The target was a bacterial BrnT family toxin, with the sequence: MPSDIVCTVQENYVEHYSLGMEFEWDETKAATNQKKHGVSFEEAKTVFDNPLALIFDDEEHSVDEHREIIIGHSRNNRLLLVSYTERPNAIRIISARLATRREREDYEQNAF

The starting nanobody, numbered sequentially along its chain, was: EVQLVESGGGLVQAGGSLRLSCVASGITSGLKGMAWYRQPPGNERDWVATILFRMIHYADSVKGRFTVSRDNAKNTLYLQMNSLEPEDTATYYCWDKVRRIWGQGTLVTVSS

Structure prediction before any mutation:
Amino acid sequence: MPSDIVCTVQENYVEHYSLGMEFEWDETKAATNQKKHGVSFEEAKTVFDNPLALIFDDEEHSVDEHREIIIGHSRNNRLLLVSYTERPNAIRIISARLATRREREDYEQNAF
Amino acid sequence: EVQLVESGGGLVQAGGSLRLSCVASGITSGLKGMAWYRQPPGNERDWVATILFRMIHYADSVKGRFTVSRDNAKNTLYLQMNSLEPEDTATYYCWDKVRRIWGQGTLVTVSS
Repeated sequence: MPSDIVCTVQENYVEHYSLGMEFEWDETKAATNQKKHGVSFEEAKTVFDNPLALIFDDEEHSVDEHREIIIGHSRNNRLLLVSYTERPNAIRIISARLATRREREDYEQNAF
Repeated sequence: EVQLVESGGGLVQAGGSLRLSCVASGITSGLKGMAWYRQPPGNERDWVATILFRMIHYADSVKGRFTVSRDNAKNTLYLQMNSLEPEDTATYYCWDKVRRIWGQGTLVTVSS
């Protein structure tokens, strides 16, 4: 696939080029997440296009896999926390939810 | 611990070019979320550019003139600055979005 940039951020800087990101997830987990948290993984992946997003390391140790959390506004302008792991050629979304009030406050303190 | 060290700043005539480097030292798994900011003399820090995973975003004021790149083997983030203008005069900082740490800064002065 050519490198089309689908970058929708609050500032809309780049539309014709991207480094290309592929996402994957378990469809059963996506359905459960939507029911439980009201957030689809389709919306969650849009946080990864937000240049204002912040990343937090999960300090839990895994032999094969490293979990992280990204917090940022989705395309629907909701502040989400998305749990994910990075694969060689994809980002695997594990769960997604709205930020709590405290998490939003922390996010705003660091952002900008 | 992780530290960021910027270099490559200096005095350059308008229209000229500089390449800034930001070397990350310490234990890191790569430069997946990094940004460049700049602080003009007597002003607040302004966002310049962000690289997040494989997405790159630029502030309008630098689009087409500045390019961000990275070399993960060297843990180094670059900012190539072309067609420099006096308004680009500032101390340039790199910012690690994962660890939320700043570099010490490198001064760029663009003369007429």

All structures and binding effects described here were computed rather than measured, and may be mistaken.

The first variant changed the binder's Lys32 to Asn, Thr50 to Phe and Lys97 to Thr. Lys32, in CDR1, had formed salt bridges with target Glu68 and Glu86. Thr50, in CDR2, had rested on target Pro51, and Lys97, in CDR3, had hydrogen-bonded to the backbone of target Pro51 and Ala53. Predicted binding was weaker, and the starting design remained the parent sequence. No reliable pose emerged. The shorter, neutral replacements for the lysines may have given up polar contacts, although no single edit could be blamed.

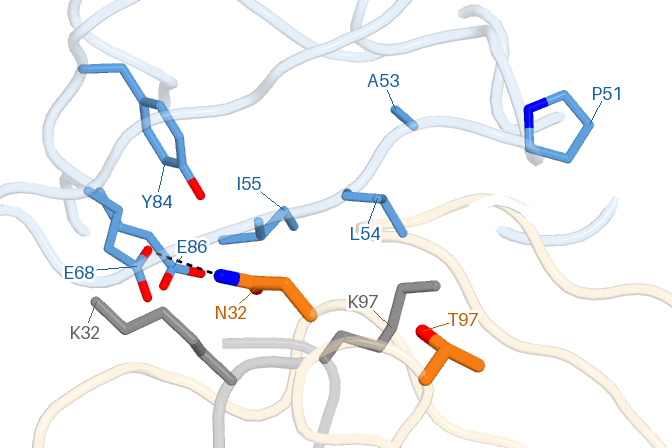
Binder Lys32 to Asn and Lys97 to Thr near target Pro51, Ala53, Glu68 and Glu86, with old side chains in gray, new ones in orange and target residues in blue. Throughout, dashed lines are the polar contacts of just the one model drawn; the text follows the consensus of the predictions, so the two can differ.

In CDR2, binder Ile56, which only grazed target Val14 and Leu19, was changed to Arg. The predicted effect was negative, and the edit was dropped. The variant could not be placed with confidence, but a long, charged side chain may have been a poor match for those nonpolar neighbours.

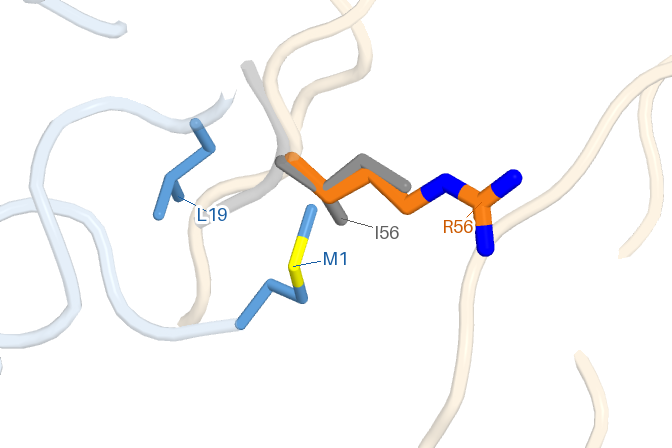
Binder Ile56 to Arg, with target Met1 and Leu19.

Arg54 to Asp and His57 to Thr were then combined in the binder's CDR2. Arg54 had hydrogen-bonded to the backbone of target Pro88, while His57 had bonded to the backbone of target Asp49 and lain against Asp49 and Pro51. Predicted affinity was lower, so the parent sequence stood. The binding geometry was uncertain. Thr may have been too small to replace the ring, but its effect could not be separated from that of the charge reversal.

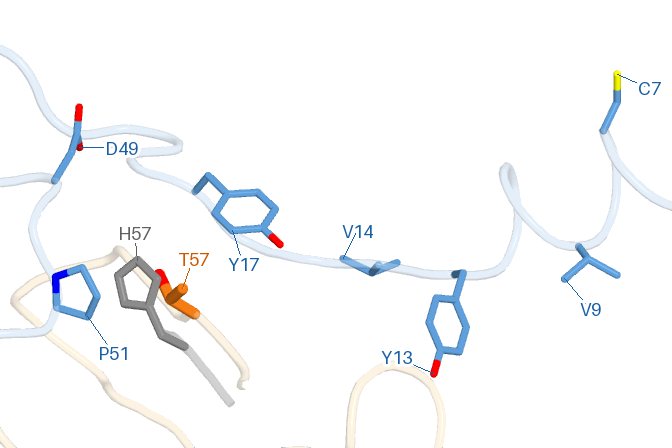
Binder His57 to Thr, with target residues including Tyr17, Asp49 and Pro51.

Another variant carried Thr50 to Leu, His57 to Phe and Tyr58 to Phe. Binder Thr50 and His57 had both touched target Pro51, with His57 also engaging Asp49, whereas Tyr58 had no stable partner. The combination was predicted to be damaging and was discarded. No dependable pose was found. A larger residue at binder position 50 might have crowded the proline, though any of the edits could have contributed.

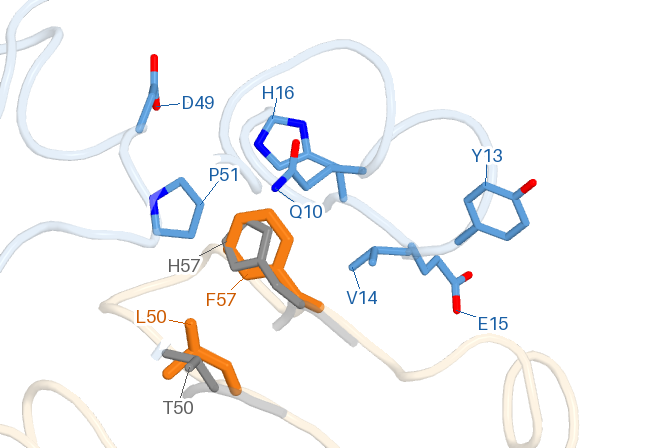
Binder His57 to Phe and Thr50 to Leu, with target residues including Asp49 and Pro51.

The edit Lys32 to Asp, made alone, replaced the binder residue that paired with Glu68 and Glu86 on the target's strands. It brought a predicted loss and was not kept. Although the new contacts could not be established, a carboxylate facing these glutamates would be expected to turn attraction into repulsion. The earlier Asn variant had also lacked this positive charge.

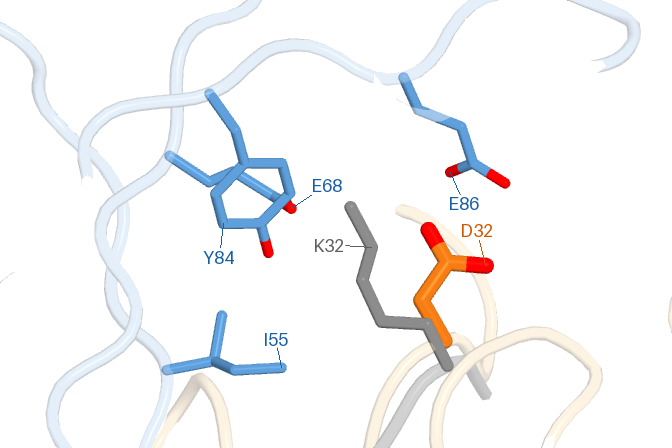
Binder Lys32 to Asp, with target Ile55, Glu68, Tyr84 and Glu86.

Binder Phe53 to Gln was paired with Ile56 to Asp. Phe53, in CDR2, had nestled among target Met21, Phe48, Ile55, Tyr84, Glu86 and Ile91, while Ile56 had only brushed the target. The variant had weaker predicted binding and was set aside. Its placement was unresolved. A polar amide would probably fill this largely hydrophobic pocket less well than a phenyl ring, and the added charge may have carried its own cost.

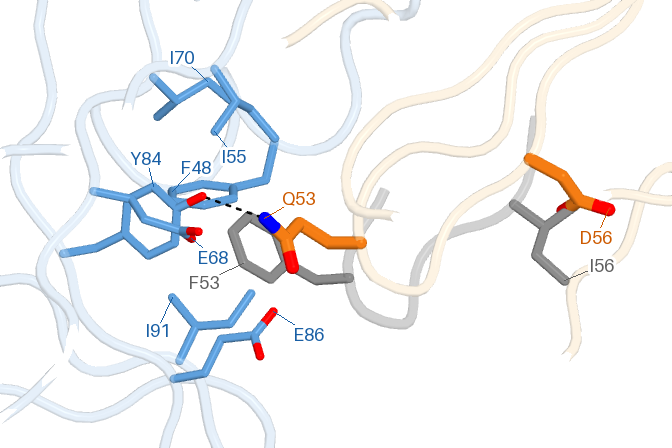
Binder Phe53 to Gln and Ile56 to Asp, with target residues including Phe48, Ile55, Tyr84 and Ile91.

The binder next received Leu52 to Phe and Arg54 to Met. Its Leu52, in CDR2, had lain against target Phe48 and Ile55, and Arg54 had reached the backbone of target Pro88. The predicted effect was negative, leaving the parent sequence unchanged. No trustworthy complex was obtained. Phe may have been too bulky for the space beside the Phe53 pocket, but the edits were not tested separately.

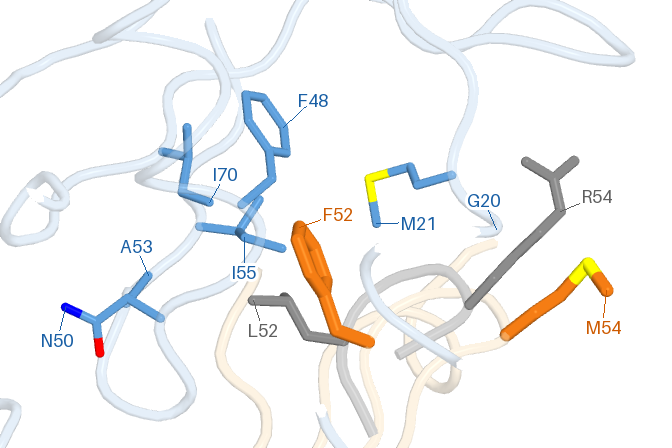
Binder Leu52 to Phe and Arg54 to Met, with target residues including Met21, Phe48 and Ile55.

Binder Ile56, with its light touch on target Val14 and Leu19, was changed to Leu. Predicted affinity was higher, and this variant became the parent sequence. Leu56 made no persistent target contact. Elsewhere, binder Leu52 lost its packing on target Ile55, and binder Arg99 lost a salt bridge with target Asp57. The contacts therefore did not explain the predicted gain. Moving the side-chain branch away from the backbone may have suited the conformation of CDR2.

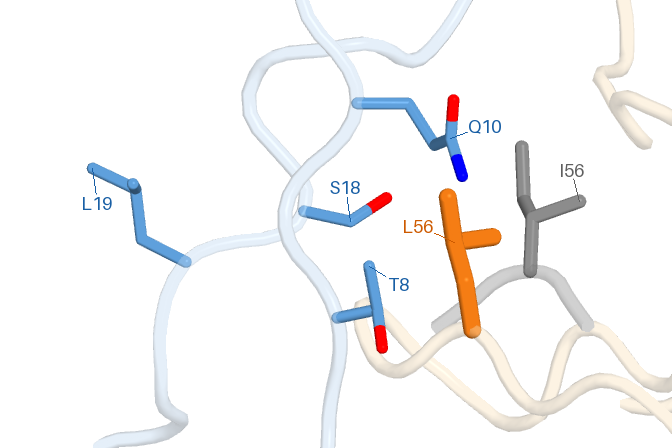
Binder Ile56 to Leu, with target Thr8, Gln10, Ser18 and Leu19.

Thr50 to Arg, Leu56 to Gly and Trp95 to Asn were introduced together. Binder Thr50 had sat on target Pro51, Leu56 had no regular partner, and Trp95, in CDR3, had leaned on target Phe112. A large predicted loss followed, and none of the edits was retained. The pose was indeterminate. Crowding at the proline, a more flexible CDR2 and removal of an aromatic surface were all plausible causes.

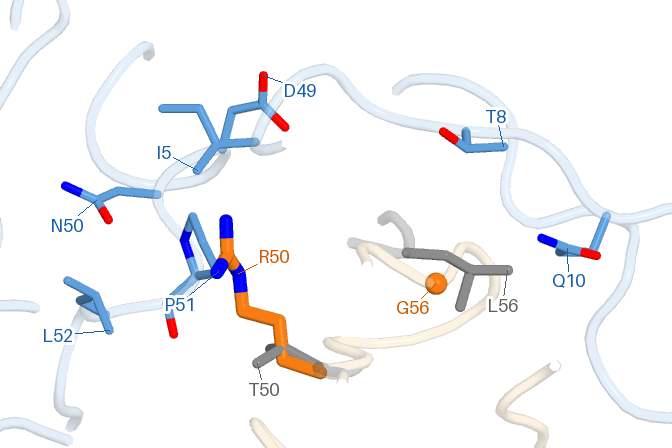
Binder Thr50 to Arg and Leu56 to Gly, laid onto the parent sequence's pose, with target residues including Asp49, Asn50 and Pro51.

Lys97 to Pro altered a binder residue that hydrogen-bonded to the backbone of target Pro51 and Ala53 and also paired, main chain to main chain, with target Ile55. Predicted binding was much weaker, and Lys97 stayed. No credible pose was available for inspection. Proline has no hydrogen-bond donor in either its side chain or its backbone, and it restricts the chain's shape, so it probably could not sustain this pairing.

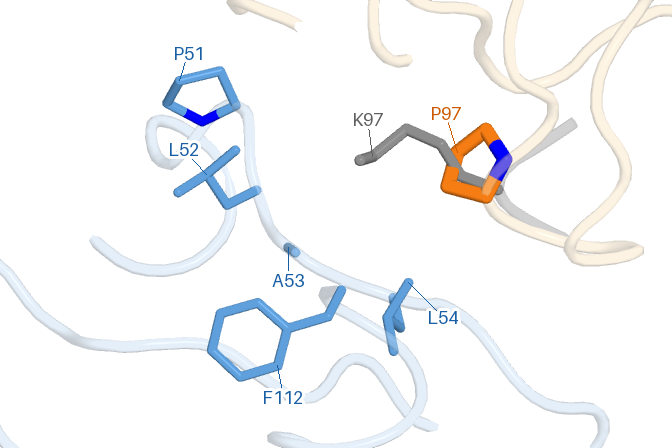
Binder Lys97 to Pro, with target Pro51, Leu52, Ala53, Leu54 and Phe112.

At the end of the binder's CDR2, Ala59, which had no consistent contact with the target, was changed to Ile. This was predicted to be damaging and was not adopted. The variant's position on the target was uncertain, and the earlier contacts offered no explanation.

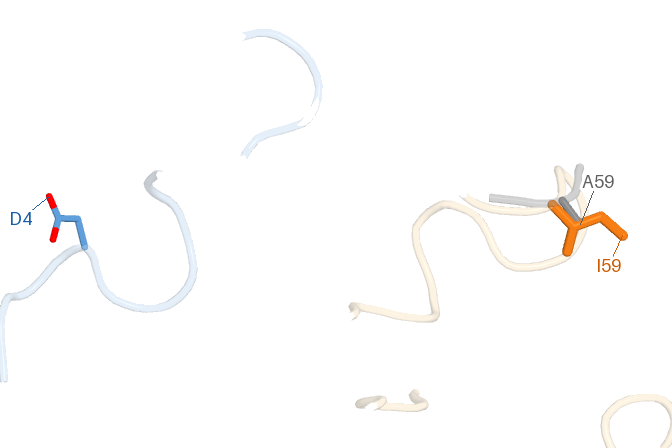
Binder Ala59 to Ile, with target Asp4.

Leu52 to Arg was combined with Phe53 to Tyr. In the parent sequence, binder Leu52 lay loosely against target Phe48, Asn50, Ala53, Ile55 and Ile70, and Phe53 occupied the pocket lined by target Met21, Phe48, Ile55, Tyr84, Glu86 and Ile91. Predicted affinity was far lower, and both edits were rejected. The complex could not be modelled reliably. Burying a charge or an extra hydroxyl in these mostly nonpolar surroundings could have been costly, though the share of each was unknown.

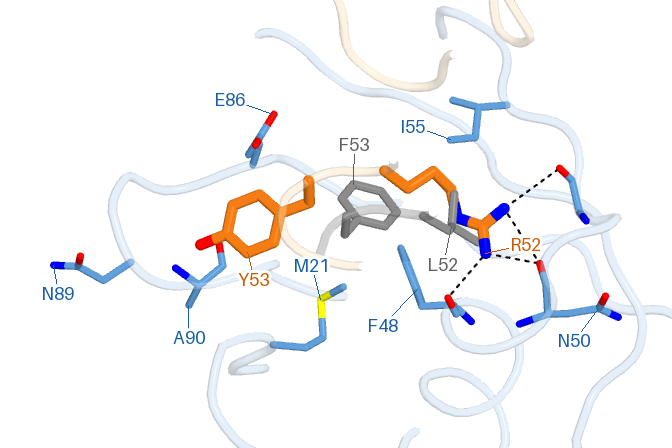
Binder Phe53 to Tyr and Leu52 to Arg, with target residues including Met21, Phe48, Ile55 and Glu86.

Binder Tyr58, a CDR2 residue without a lasting target contact, was changed to Arg. The result was a predicted loss, so Tyr was kept. No convincing pose was produced, and no lost contact accounted for the outcome. The tyrosine may have helped to support the nanobody's own structure.

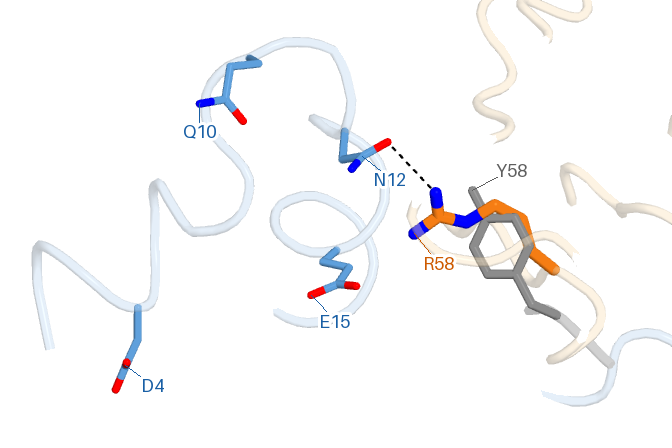
Binder Tyr58 to Arg, with target Asp4, Gln10, Asn12 and Glu15.

A further variant contained His57 to Leu, Ala59 to Pro and Arg100 to Ser. Binder His57 had hydrogen-bonded to target Asp49 and packed against it and Pro51, while Ala59 had no steady partner. Arg100, in CDR3, had lain across target Leu54 and Phe56 and bonded to the backbone of Ile55. The predicted effect was strongly negative, and the parent sequence was retained. With the pose in doubt, the cause could only be inferred. Ser was probably too short to cover the target strand, and losing the ring or stiffening the backbone may have added to the cost.

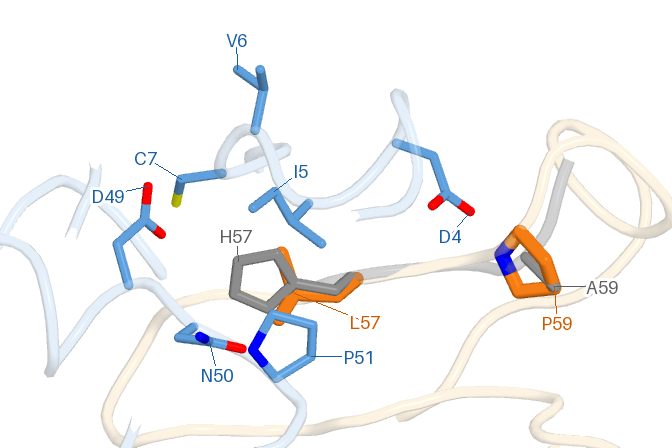
Binder His57 to Leu and Ala59 to Pro, laid onto the parent sequence's pose, with target residues including Asp49, Asn50 and Pro51.

Leu52 to Ser, Tyr58 to Lys and Arg100 to Lys were made in one step. Binder Leu52 had skimmed the patch around target Phe48, Tyr58 had made no regular contact, and Arg100 had engaged target Leu54, Ile55 and Phe56. Predicted binding was much weaker, and the variant was abandoned. It had no well-defined placement. Ser removed nonpolar bulk, and Lys100 preserved the charge but not the flat guanidinium group, yet the loss of Tyr58 could also have mattered.

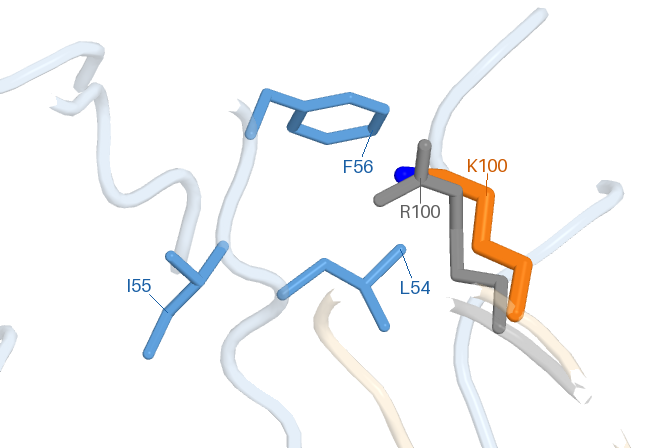
Binder Arg100 to Lys, with target Leu54, Ile55 and Phe56.

The binder was then given Leu56 to Thr, Ala59 to Ser and Arg100 to Tyr. Of the old residues, only Arg100 had held the target steadily, along the strand from Leu54 to Phe56. Predicted affinity was lower, and the edits were not carried forward. Tyr100 preserved both the packing and the hydrogen bond to the backbone of target Ile55, while Thr56 and Ser59 found no stable partners. The pose shifted, with binder Arg54 now bonding to the backbone of target Gly20 and binder Met55 meeting target Phe48. These contacts did not account for the predicted loss, although Thr did restore the branching near the backbone that Ile56 had shown.

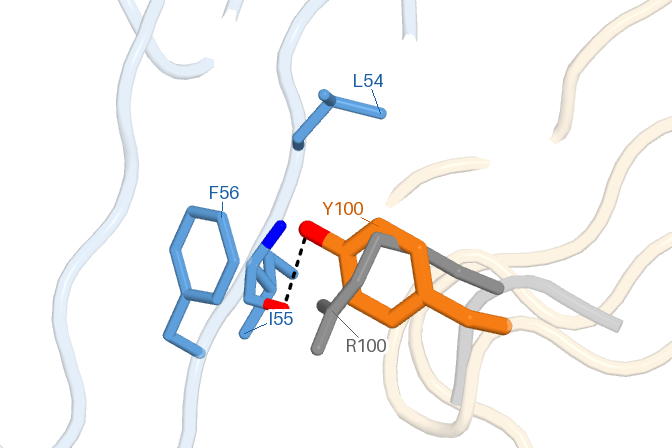
Binder Arg100 to Tyr, with target Leu54, Ile55 and Phe56.

Met55 to Lys, His57 to Phe and Lys97 to Gln formed the next variant. Binder Met55, in CDR2, had rested on target Gly20 and Met21. His57 had engaged target Asp49 and Pro51, and Lys97 had bonded to the backbone of target Pro51, Ala53 and Ile55. The combination was predicted to be advantageous and became the parent sequence. Lys55 still touched Met21 and added a salt bridge with Asp49, Phe57 kept the packing without the hydrogen bonds, and Gln97 maintained the backbone bonds. As the pose shifted, binder Trp47 and Leu56 met target Leu52 and Tyr17, respectively, and binder Trp102 left target Phe112. Lys55 may have taken over from the histidine as the polar partner of Asp49, which could help explain why Phe57 fared differently in its earlier combination. No edit could be credited alone.

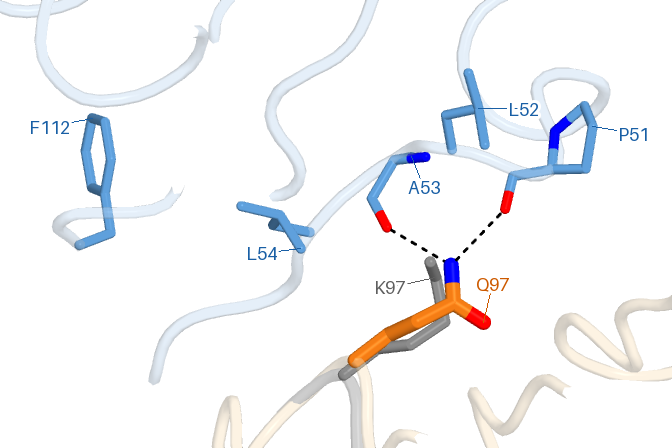
Binder Lys97 to Gln, with target Pro51, Leu52, Ala53, Leu54 and Phe112.

Ile51 to Val shortened a binder CDR2 residue that had no sustained target contact. The edit was predicted to be tolerated, with essentially no change, and the parent sequence kept Ile. The pose moved, but Val51 likewise made no steady contact. Removing a methylene group away from the interface apparently mattered little.

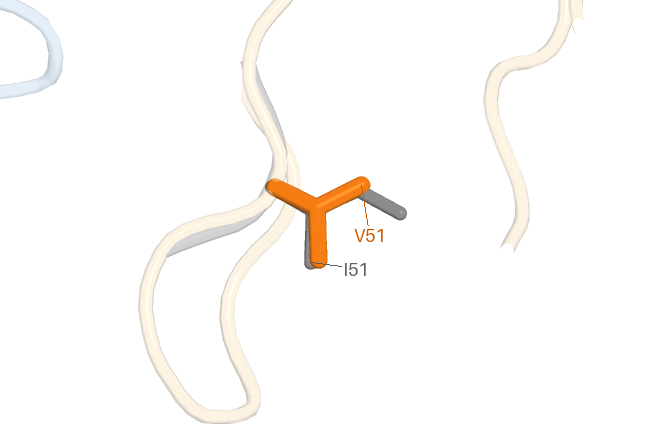
Binder Ile51 to Val, with the old binder laid onto the new pose and no target residue close enough to be drawn.

Gly33 to Ala, in CDR1, was combined with Arg54 to Asp. Binder Gly33 had no stable contact, and Arg54 by now only brushed target Tyr17, Ser18 and Leu19. Predicted binding was stronger, and both edits were kept. Ala33 lightly touched target Ile55, Asp54 grazed target Tyr17, Gly20 and Met21, and in the shifted pose binder Leu52 packed against target Phe48. Ala may have steadied CDR1 or helped to fill the space near Ile55. Asp54 had earlier been part of a predicted loss, but with a different accompanying edit and at a stage when Arg54 held a hydrogen bond. Its own contribution remained unclear.

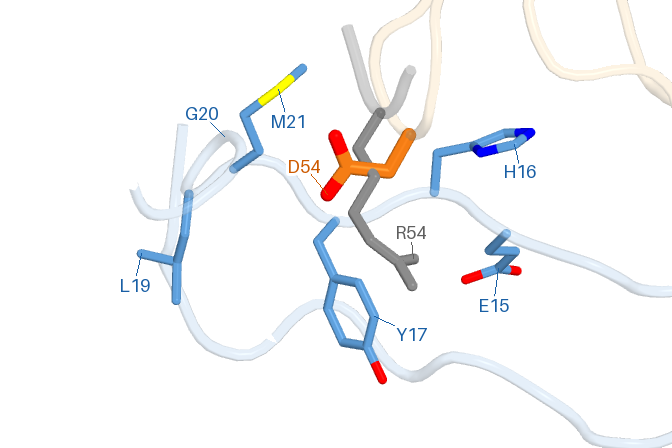
Binder Arg54 to Asp, with target residues including Tyr17, Leu19, Gly20 and Met21.

This variant was the best overall, with a confidently modelled interface and far stronger predicted binding than the starting design. It carried Gly33 to Ala, Arg54 to Asp, Met55 to Lys, Ile56 to Leu, His57 to Phe and Lys97 to Gln, giving the sequence: EVQLVESGGGLVQAGGSLRLSCVASGITSGLKAMAWYRQPPGNERDWVATILFDKLFYADSVKGRFTVSRDNAKNTLYLQMNSLEPEDTATYYCWDQVRRIWGQGTLVTVSS

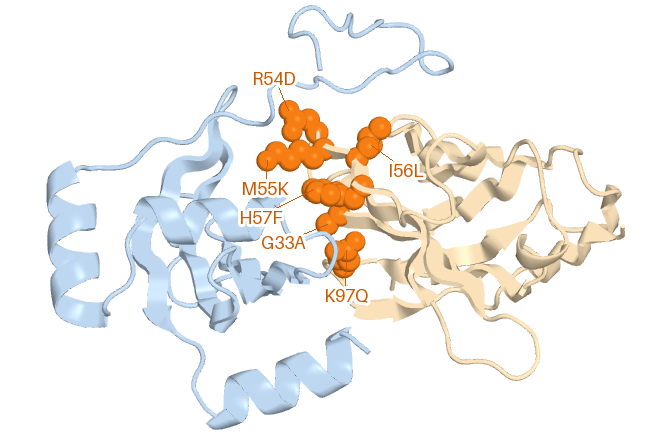
The whole final complex, with the target in pale blue, the binder in pale orange and side chains that differ from the start as orange spheres.

Taken together, the predictions favored a binder that filled the target's pocket around Met21, Phe48, Ile55, Tyr84 and Ile91 with Phe53, flanked by a medium-sized nonpolar residue, Leu52. They favored positive charges facing the target's acids, with Lys32 at Glu68 and Glu86 and Lys55 at Asp49. Target Pro51 was covered by a small Thr50, which also bonded to its backbone, and by the rings of framework Trp47 and of Phe57. Along the target's stretch from Pro51 to Phe56, the preferred CDR3 offered hydrogen bonds to the backbone through Gln97 and Arg100, with Trp95, Val98 and Arg100 covering the nonpolar side chains.

The clearest changes to avoid, judged from single edits, were an acid at binder position 32, proline at 97, arginine at 56 or 58, and isoleucine at 59. Combined edits also argued, less directly, against larger residues at 50, polar ones at 52 or 53, and a short side chain at 100. Even positions with little target contact mattered in the predictions, as the preference for Leu over Ile at 56 showed.